A binder for this site has to satisfy a chemically mixed surface. Acidic and basic side chains lie among small nonpolar ones and exposed loop backbone, and any polar group that the binder covers gives up water and needs a new partner. The target is a 4-oxalocrotonate tautomerase-like domain-containing protein from Gammaproteobacteria.

Target sequence: MPVIKIQHSGEPLANDTCSALQQQVTGLIHRVLGKAVPVTAVLISSQPNRQWSVGGDAITHHQSVLMEIYITSGTNSEDEKRLMISEAHSLLEARLGPLVEASYVVIQELAPTDWGYAGVTQEERRRRKAQT

Starting binder sequence: SNNLLGMTEEEYAESAVELFVAKLAAAKKSGERVDEAEMEIYLDEVEENLEHLGLSDERIAALMARARRELQAVVAARQ

Backbone model:
Amino acid sequence: MPVIKIQHSGEPLANDTCSALQQQVTGLIHRVLGKAVPVTAVLISSQPNRQWSVGGDAITHHQSVLMEIYITSGTNSEDEKRLMISEAHSLLEARLGPLVEASYVVIQELAPTDWGYAGVTQEERRRRKAQT
Amino acid sequence: SNNLLGMTEEEYAESAVELFVAKLAAAKKSGERVDEAEMEIYLDEVEENLEHLGLSDERIAALMARARRELQAVVAARQ
């Protein structure tokens, strides 16, 4: 169910790197947060250095990253989220190389009424199962 | 999709339940309160995902019953 968006500074990733990162993020989300593999979406995009600043200056030598993780609210503990952020940062460094300190992993928790896939909210999916 | 990170459907389904059991054990170790309603939301998402696989309804029901029994044991142990 989770959606992961990864934006990084610099050039687009080589295809093999992109694929490996997508697979490893999917595995990490499953192992740490317990999320479903078949419906985990991972989007990766790049931004030219001149379009990415830290402290008002464009990125130059090391990459910066913004990773957003969207999950249903109430399904993961503070400890699970702490581990996810730490492990995600390490994974990003392993695949992208050194990161500037201002690199972010953000967990966005959404009420079950406020998101879903295939046009159905998570709350409605729960209600449909309760009626069987 | 069919790519389950190299696991068979049965291996993946067992993994999902074992991760839930591990989640309960970690909460107990840390002293974190387990909220039954929140865990049922988590398990509803697990069950929904298992339904994307080629598993029988009977097999999915058995897996979810096991997970819910583990939840009830943890809830009952806290007084």
């Amino acid at each position: 169910m989770p959606v992961i968006k990864i934006q990084h500074s610099g050039e687009p990733l080589a295809n093999d790197t992109c694929s490996a990162l997508q697979q490893q993020v999917t595995g990490l989300i499953h192992r740490v947060l317990g999320k479903a593999v078949p419906v985990t979406a991972v989007l990766i995009s790049s931004q030219p250095n001149r379009q990415w600043s830290v402290g008002g200056d464009a990125i130059t030598h090391h990459q910066s990253v913004l990773m957003e993780i969207y999950i249903t609210s109430g399904t993961n503990s503070e400890d699970e989220k702490r581990l996810m952020i730490s492990e995600a940062h390490s994974l990003l460094e392993a695949r992208l190389g050194p990161l500037v300190e201002a690199s972010y992993v953000v967990i966005q928790e959404l009420a079950p009424t406020d998101w879903g896939y295939a046009g159905v909210t998570q709350e409605e999916r729960r209600r449909r199962k309760a009626q069987t | 999709s069919n790519n389950l990170l190299g696991m068979t459907e049965e291996e993946y389904a067992e993994s999902a339940v074992e991760l839930f059991v591990a989640k309960l054990a970690a909460a107990k170790k840390s002293g974190e309160r387990v909220d039954e309603a929140e865990m049922e939301i988590y398990l509803d998402e697990v069950e929904e995902n298992l339904e994307h696989l080629g598993l029988s309804d009977e097999r999915i029901a058995a897996l979810m019953a096991r997970a819910r029994r583990e939840l009830q044991a943890v809830v009952a142990a806290r007084q």

The binder is a helical miniprotein of 79 residues. Its first helix faces the target's His30 and Arg31, while its second runs past target loops toward Arg126 and Lys129. All structures and binding effects here are computed, and none has been measured. Each mutant is built from, and compared with, the working design, meaning the best one so far.

## Mutant 1: Glu45→Gln

Glu45, in the binder's second helix, forms a salt bridge with the target's Lys35 and hydrogen bonds with its Thr72 and Gln122. The mutant carrying Glu45→Gln is predicted to match the working design in binding the target. Glutamine loses the charge but still hydrogen-bonds to Lys35, so a neutral polar partner appears adequate there. The mutation is not kept.

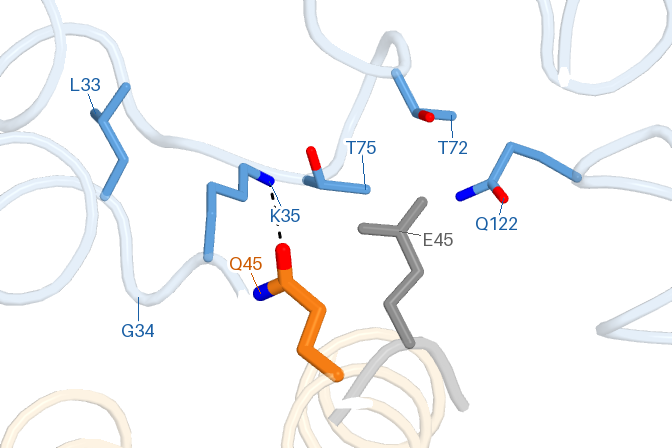
Binder Glu45→Gln near the target's Lys35, Thr72 and Gln122, with the old side chain gray, the new one orange and target residues blue. Only one of the repeated predictions is pictured each time, with dashes for its possible hydrogen bonds; the text follows the consensus of the predictions, so the two can differ.

## Mutant 2: Leu19→Met

Leu19, in the binder's first helix, rests against the target's His30 and Arg31. With Leu19→Met, the modelled association with the target seems to hold. Methionine touches the same residues, probably because it offers similar nonpolar bulk. Leucine stays.

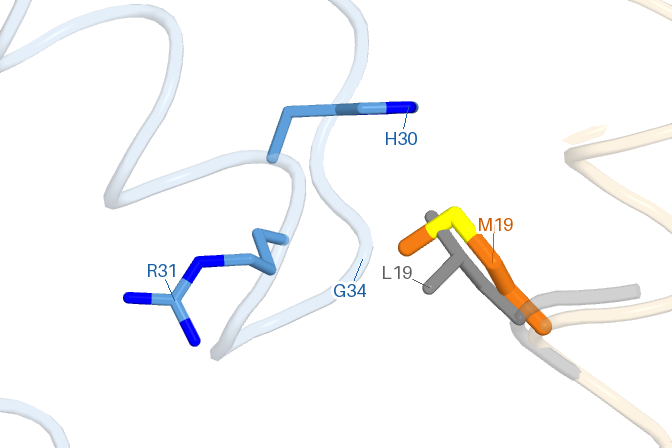
Binder Leu19→Met beside the target's His30 and Arg31.

## Mutant 3: Glu38→Thr

Glu38, in the binder's second helix, lies against the target's Gly74. In this model, Glu38→Thr appears to leave the binder far better at binding the target. Threonine only grazes Gly74, but the binder's Ile41 and Glu45 now reach the target's Thr75, and its Leu5 reaches His30. A few contacts lapse, including the hydrogen bond from binder Ser15 to target His30. Removing a long, charged side chain from a spot with no salt-bridge partner may let the helix settle against this loop. This mutant becomes the working design.

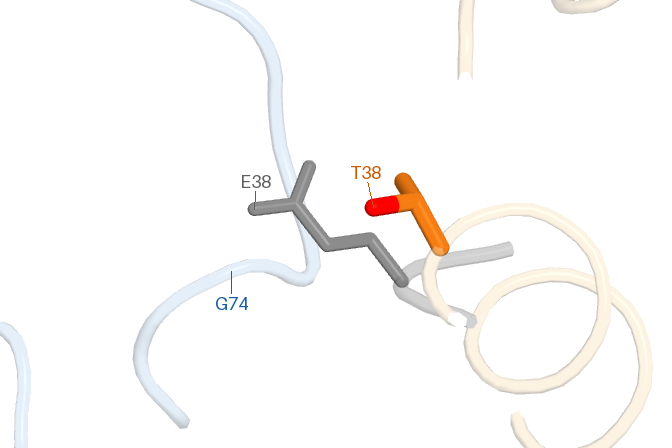
Binder Glu38→Thr beside the target's Gly74.

## Mutant 4: His52→Val

His52, in the loop after the binder's second helix, touches the target's Pro38, Val39 and Tyr117 and hydrogen-bonds to that tyrosine. The mutant carrying His52→Val is predicted to bind less well than the working design. Valine keeps Pro38 and Val39 but loses Tyr117 entirely. Histidine probably suits this spot because its ring offers both a surface for contact and a nitrogen for hydrogen bonding, and it is retained.

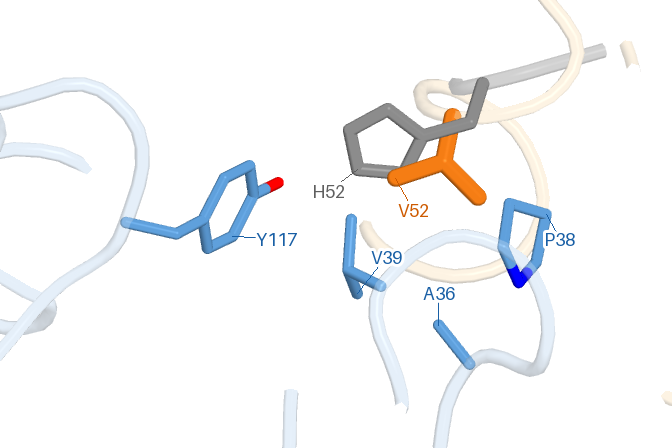
Binder His52→Val with the target's Pro38, Val39 and Tyr117.

## Mutant 5: Asp44→Gln

Asp44, in the binder's second helix, brushes the target's Arg126 and Lys129. With Asp44→Gln, the computed association seems unchanged. The longer glutamine leans on Lys129, which may offset the lost negative charge, or the position may simply contribute little. The mutation is set aside.

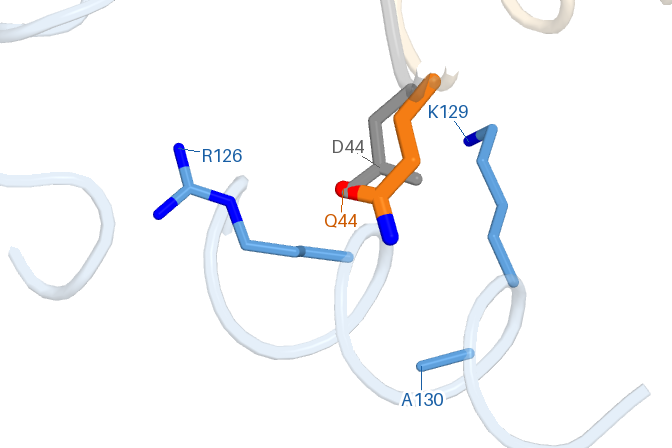
Binder Asp44→Gln near the target's Arg126 and Lys129.

## Mutant 6: Ser1→Met

Ser1, at the binder's amino terminus, has no lasting contact with the target. In this model, Ser1→Met appears to leave the binder no better or worse at binding. Methionine finds no partner either, so its extra nonpolar surface presumably goes unused. Serine remains.

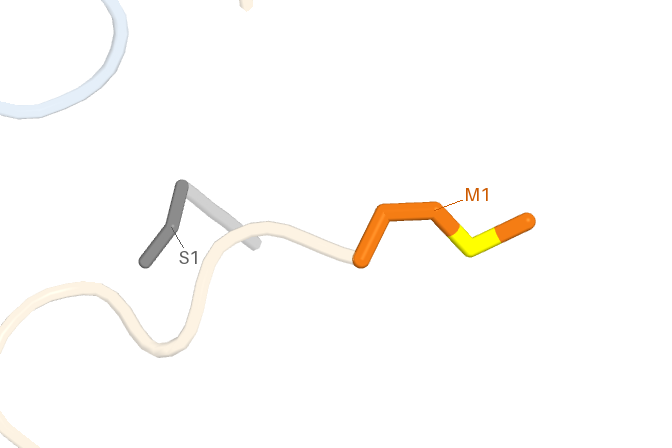
Binder Ser1→Met, with the old binder laid onto the new pose and no target residue close enough to draw.

## Mutant 7: Glu51→Pro

Glu51, at the end of the binder's second helix, forms a salt bridge with the target's Lys129 and a hydrogen bond with its Tyr117. The mutant carrying Glu51→Pro falls far short of the working design in predicted binding. Proline makes neither interaction, and the binder shifts on the target, pulling its Ile41 off the target's Thr75. Proline also lacks the backbone NH that a helix uses, so lost contacts and a distorted helix could both contribute. Glutamate stays.

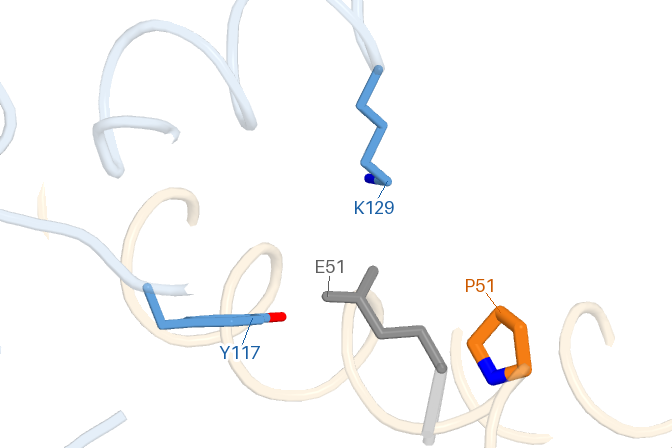
Binder Glu51→Pro near the target's Tyr117 and Lys129.

## Mutant 8: Tyr12→Asp

Tyr12, in the binder's first helix, lies against the target's His30 and Val37 and hydrogen-bonds to the Val37 backbone. With Tyr12→Asp, the predicted association deteriorates sharply. Aspartate loses hold of the target, and the binder's Leu4 and Leu5 lose contacts with the target's Pro38 and Thr26, respectively. A short, charged side chain likely cannot replace a ring that covers nonpolar surface while delivering a hydroxyl to the backbone. The mutant is discarded.

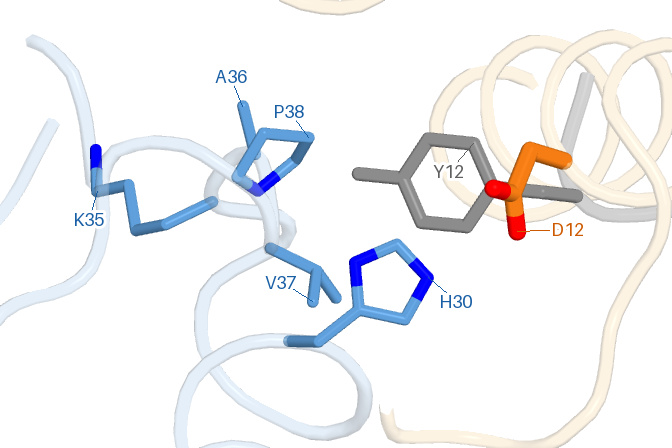
Binder Tyr12→Asp near the target's His30, Val37 and Pro38.

## Mutant 9: Leu19→Val, Glu45→Leu and Asn49→Ala

The binder's Leu19 touches the target's His30 and Arg31, and its Glu45 pairs with Lys35 and touches Thr75. Binder Asn49, in the second helix, hydrogen-bonds to the target's Gly34 backbone and rests on Ala36. In this model, Leu19→Val, Glu45→Leu and Asn49→Ala together appear to leave the binder much worse at binding.

Valine keeps only His30, leucine makes no lasting contact, and alanine merely skims Ala36. Stripping polar partners from the target's Gly34 and Lys35 is a plausible cause, but no single mutation can be blamed. None is kept.

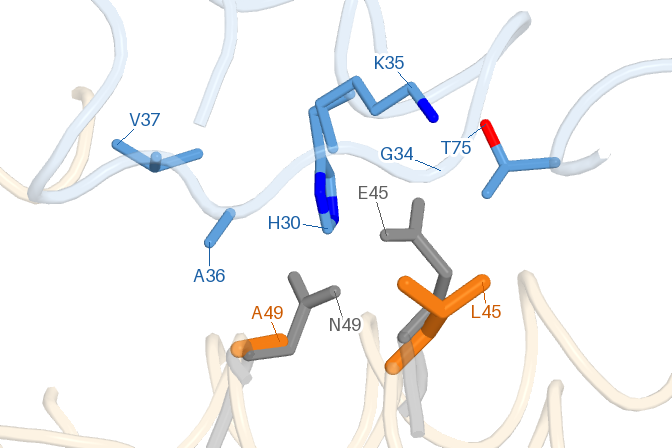
Binder Asn49→Ala and Glu45→Leu near the target's Gly34, Lys35, Ala36 and Thr75.

## Mutant 10: Glu48→Ile

In the working design, Glu48 of the second helix makes only glancing contact with the target's Met1, Ala36, Val39, Tyr117, Gln122 and Lys129. The mutant carrying Glu48→Ile is predicted to bind far more weakly. Isoleucine skims the target's Tyr117, Arg125 and Lys129, and such faint contacts hardly explain the loss. Glutamate, which pairs with Arg125 in the starting design, may be needed to complement these polar, positively charged surroundings. It is retained.

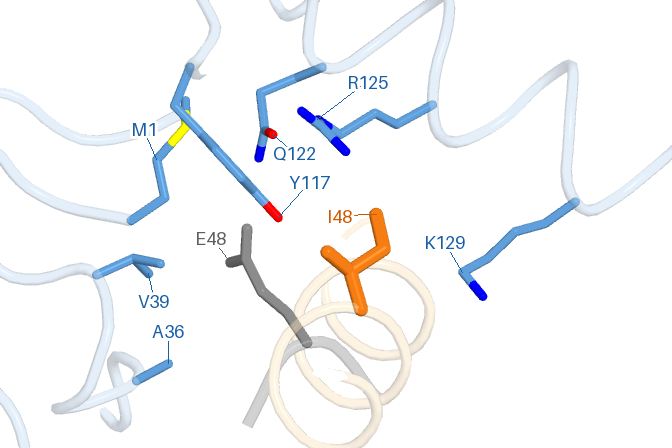
Binder Glu48→Ile among the target's Tyr117, Gln122, Arg125 and Lys129.

## Mutant 11: Tyr12→Gly, Leu19→Ala and Asn49→Met

The binder's Tyr12 and Leu19 flank the target's His30, with Tyr12 also bonding to the Val37 backbone, while binder Asn49 bonds to the target's Gly34 backbone. With Tyr12→Gly, Leu19→Ala and Asn49→Met, the modelled association seems to deteriorate greatly. The binder can no longer be placed reliably, so new contacts cannot be read. Losing the tyrosine ring could suffice, judging by mutant 8, but the three effects are inseparable. All are dropped.

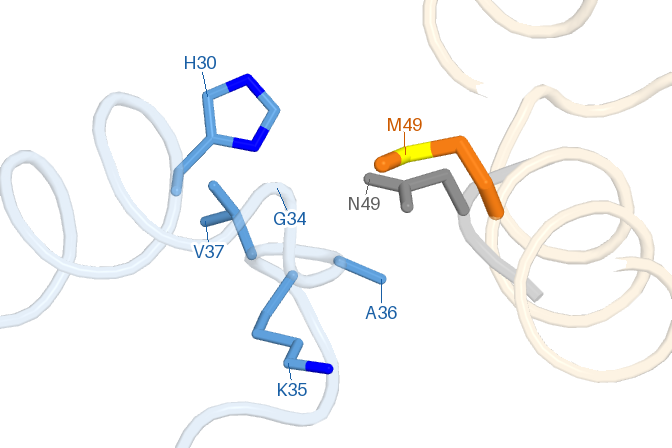
Binder Asn49→Met with the target's Gly34, Lys35 and Ala36.

## Mutant 12: Lys23→Met

Lys23, in the binder's first helix, forms a salt bridge with the target's Glu80 and a hydrogen bond with its Thr75 backbone. In this model, Lys23→Met appears to leave the binder better at binding the target. Methionine lies against the target's Leu33 and Gly34 instead. The binder's Phe20 also reaches Gly34, and its Tyr42 hydrogen-bonds to Glu80, although its Glu32 comes close to the target's like-charged Asp79.

A salt bridge must repay the cost of taking both charges out of water, so nonpolar contact may be the better bargain when Glu80 finds another partner. This mutant becomes the working design.

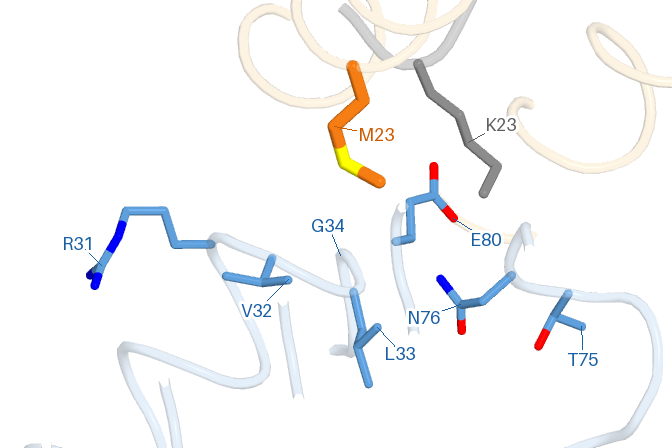
Binder Lys23→Met with the target's Leu33, Gly34, Thr75 and Glu80.

## Mutant 13: Glu47→Asp

Glu47, in the binder's second helix, leans on the target's Lys129. The mutant carrying Glu47→Asp equals the working design in predicted binding. Aspartate keeps that contact and adds a salt bridge to the lysine. The extra pairing may be worth little because the binder's Glu51 already serves Lys129. The mutation is not adopted.

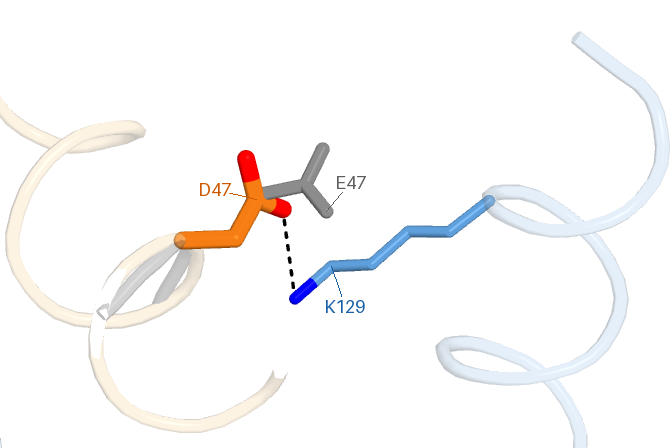
Binder Glu47→Asp beside the target's Lys129.

## Mutant 14: Glu18→Gly, Ala22→Gly and Asp57→Glu

Glu18 and Ala22 in the binder's first helix, and Asp57 in its third, make no persistent target contact. With Glu18→Gly, Ala22→Gly and Asp57→Glu, the computed association seems to hold. The replacements also stay clear of the target, which probably explains the tolerance, though glycines generally make a helix less stable. None is carried forward.

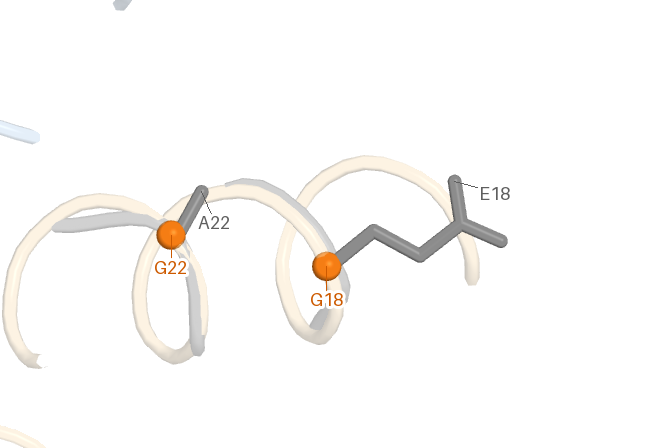
Binder Glu18→Gly and Ala22→Gly, with no target residue near enough to draw.

## Mutant 15: Glu48→Phe

The binder's Glu48 still sits loosely among target residues including Tyr117, Gln122 and Lys129. In this model, Glu48→Phe appears to leave the binder far worse at binding. No dependable bound arrangement emerges. The ring could crowd the site, but the result with isoleucine suggests that losing the polar, charged group is the shared problem. The working design stands.

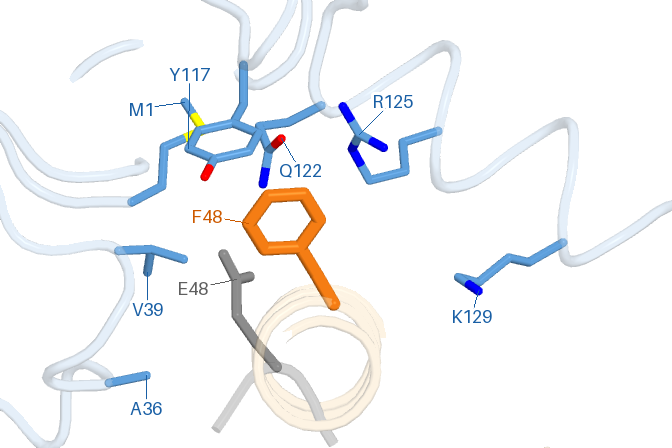
Binder Glu48→Phe with the target's Tyr117, Gln122, Arg125 and Lys129.

## Mutant 16: Glu48→Leu

Glu48→Leu replaces the same lightly touching binder glutamate with a side chain that favors helices. This mutant is predicted to underperform the working design by a wide margin, and its placement on the target is again uncertain. Three differently shaped nonpolar residues have now fared badly, which points to polarity or charge more than shape or helix preference. Glutamate stays.

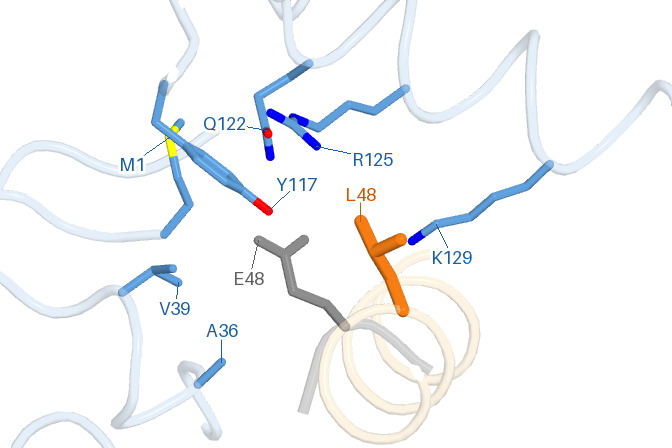
Binder Glu48→Leu, laid onto the earlier design's pose, near the target's Tyr117, Arg125 and Lys129.

## Mutant 17: Ala16→Val, Val34→Ser and Asp57→Glu

The binder's Ala16 in the first helix, Val34 in the following loop and Asp57 in the third helix all lack lasting target contacts. With Ala16→Val, Val34→Ser and Asp57→Glu, the predicted association seems to improve. Val16 lightly touches the target's His30, while the other two remain out of contact. So small a change does not explain the gain, and no one mutation can take the credit. All three are kept.

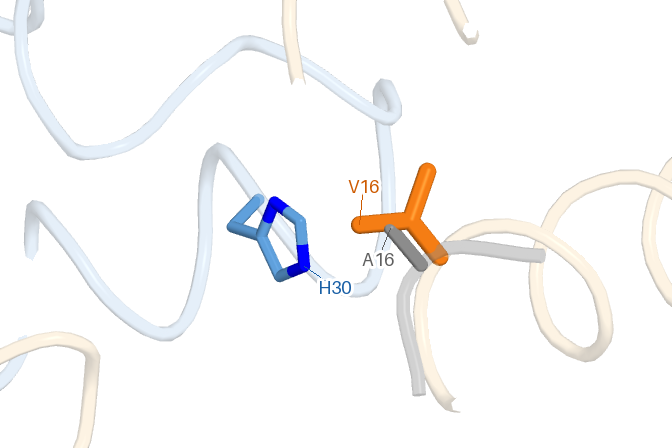
Binder Ala16→Val beside the target's His30.

## What this target wants

Mutant 17 is the best design overall, carrying Ala16→Val, Lys23→Met, Val34→Ser, Glu38→Thr and Asp57→Glu. It is predicted to bind far better than the starting design, and its interface is modelled with confidence.

Final binder sequence: SNNLLGMTEEEYAESVVELFVAMLAAAKKSGERSDEATMEIYLDEVEENLEHLGLSEERIAALMARARRELQAVVAARQ

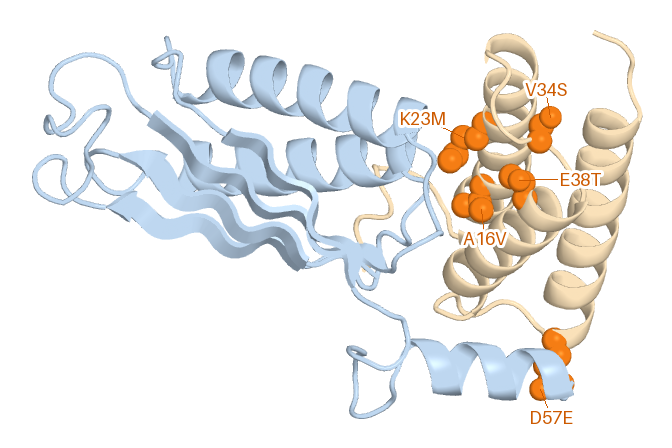
The final complex, with the target pale blue, the binder pale orange and side chains that differ from the start as orange spheres.

Around the target's His30, Arg31, Val37 and Pro38, the predictions favor substantial, largely nonpolar binder side chains: Tyr12 with its backbone hydrogen bond, leucine or methionine at 19, and the untested Leu4 and Leu5. They prefer threonine to glutamate at binder position 38, facing the target's Gly74. They also prefer methionine to lysine at 23, although Met23 is not among the final model's firm contacts.

Along the rest of the second helix and just beyond it, the predictions favor polar binder residues: glutamate or glutamine at 45 for the target's Lys35, Glu48 and Glu51 toward its Arg125 and Lys129, and His52 against its Tyr117. Binder Asn49 supplies a hydrogen bond to the target's Gly34 backbone, but is never varied alone.

The changes they disfavor in the binder are shrinking Tyr12, placing proline at 51, trading His52 for valine, and making position 48 nonpolar, however little that glutamate seems to touch.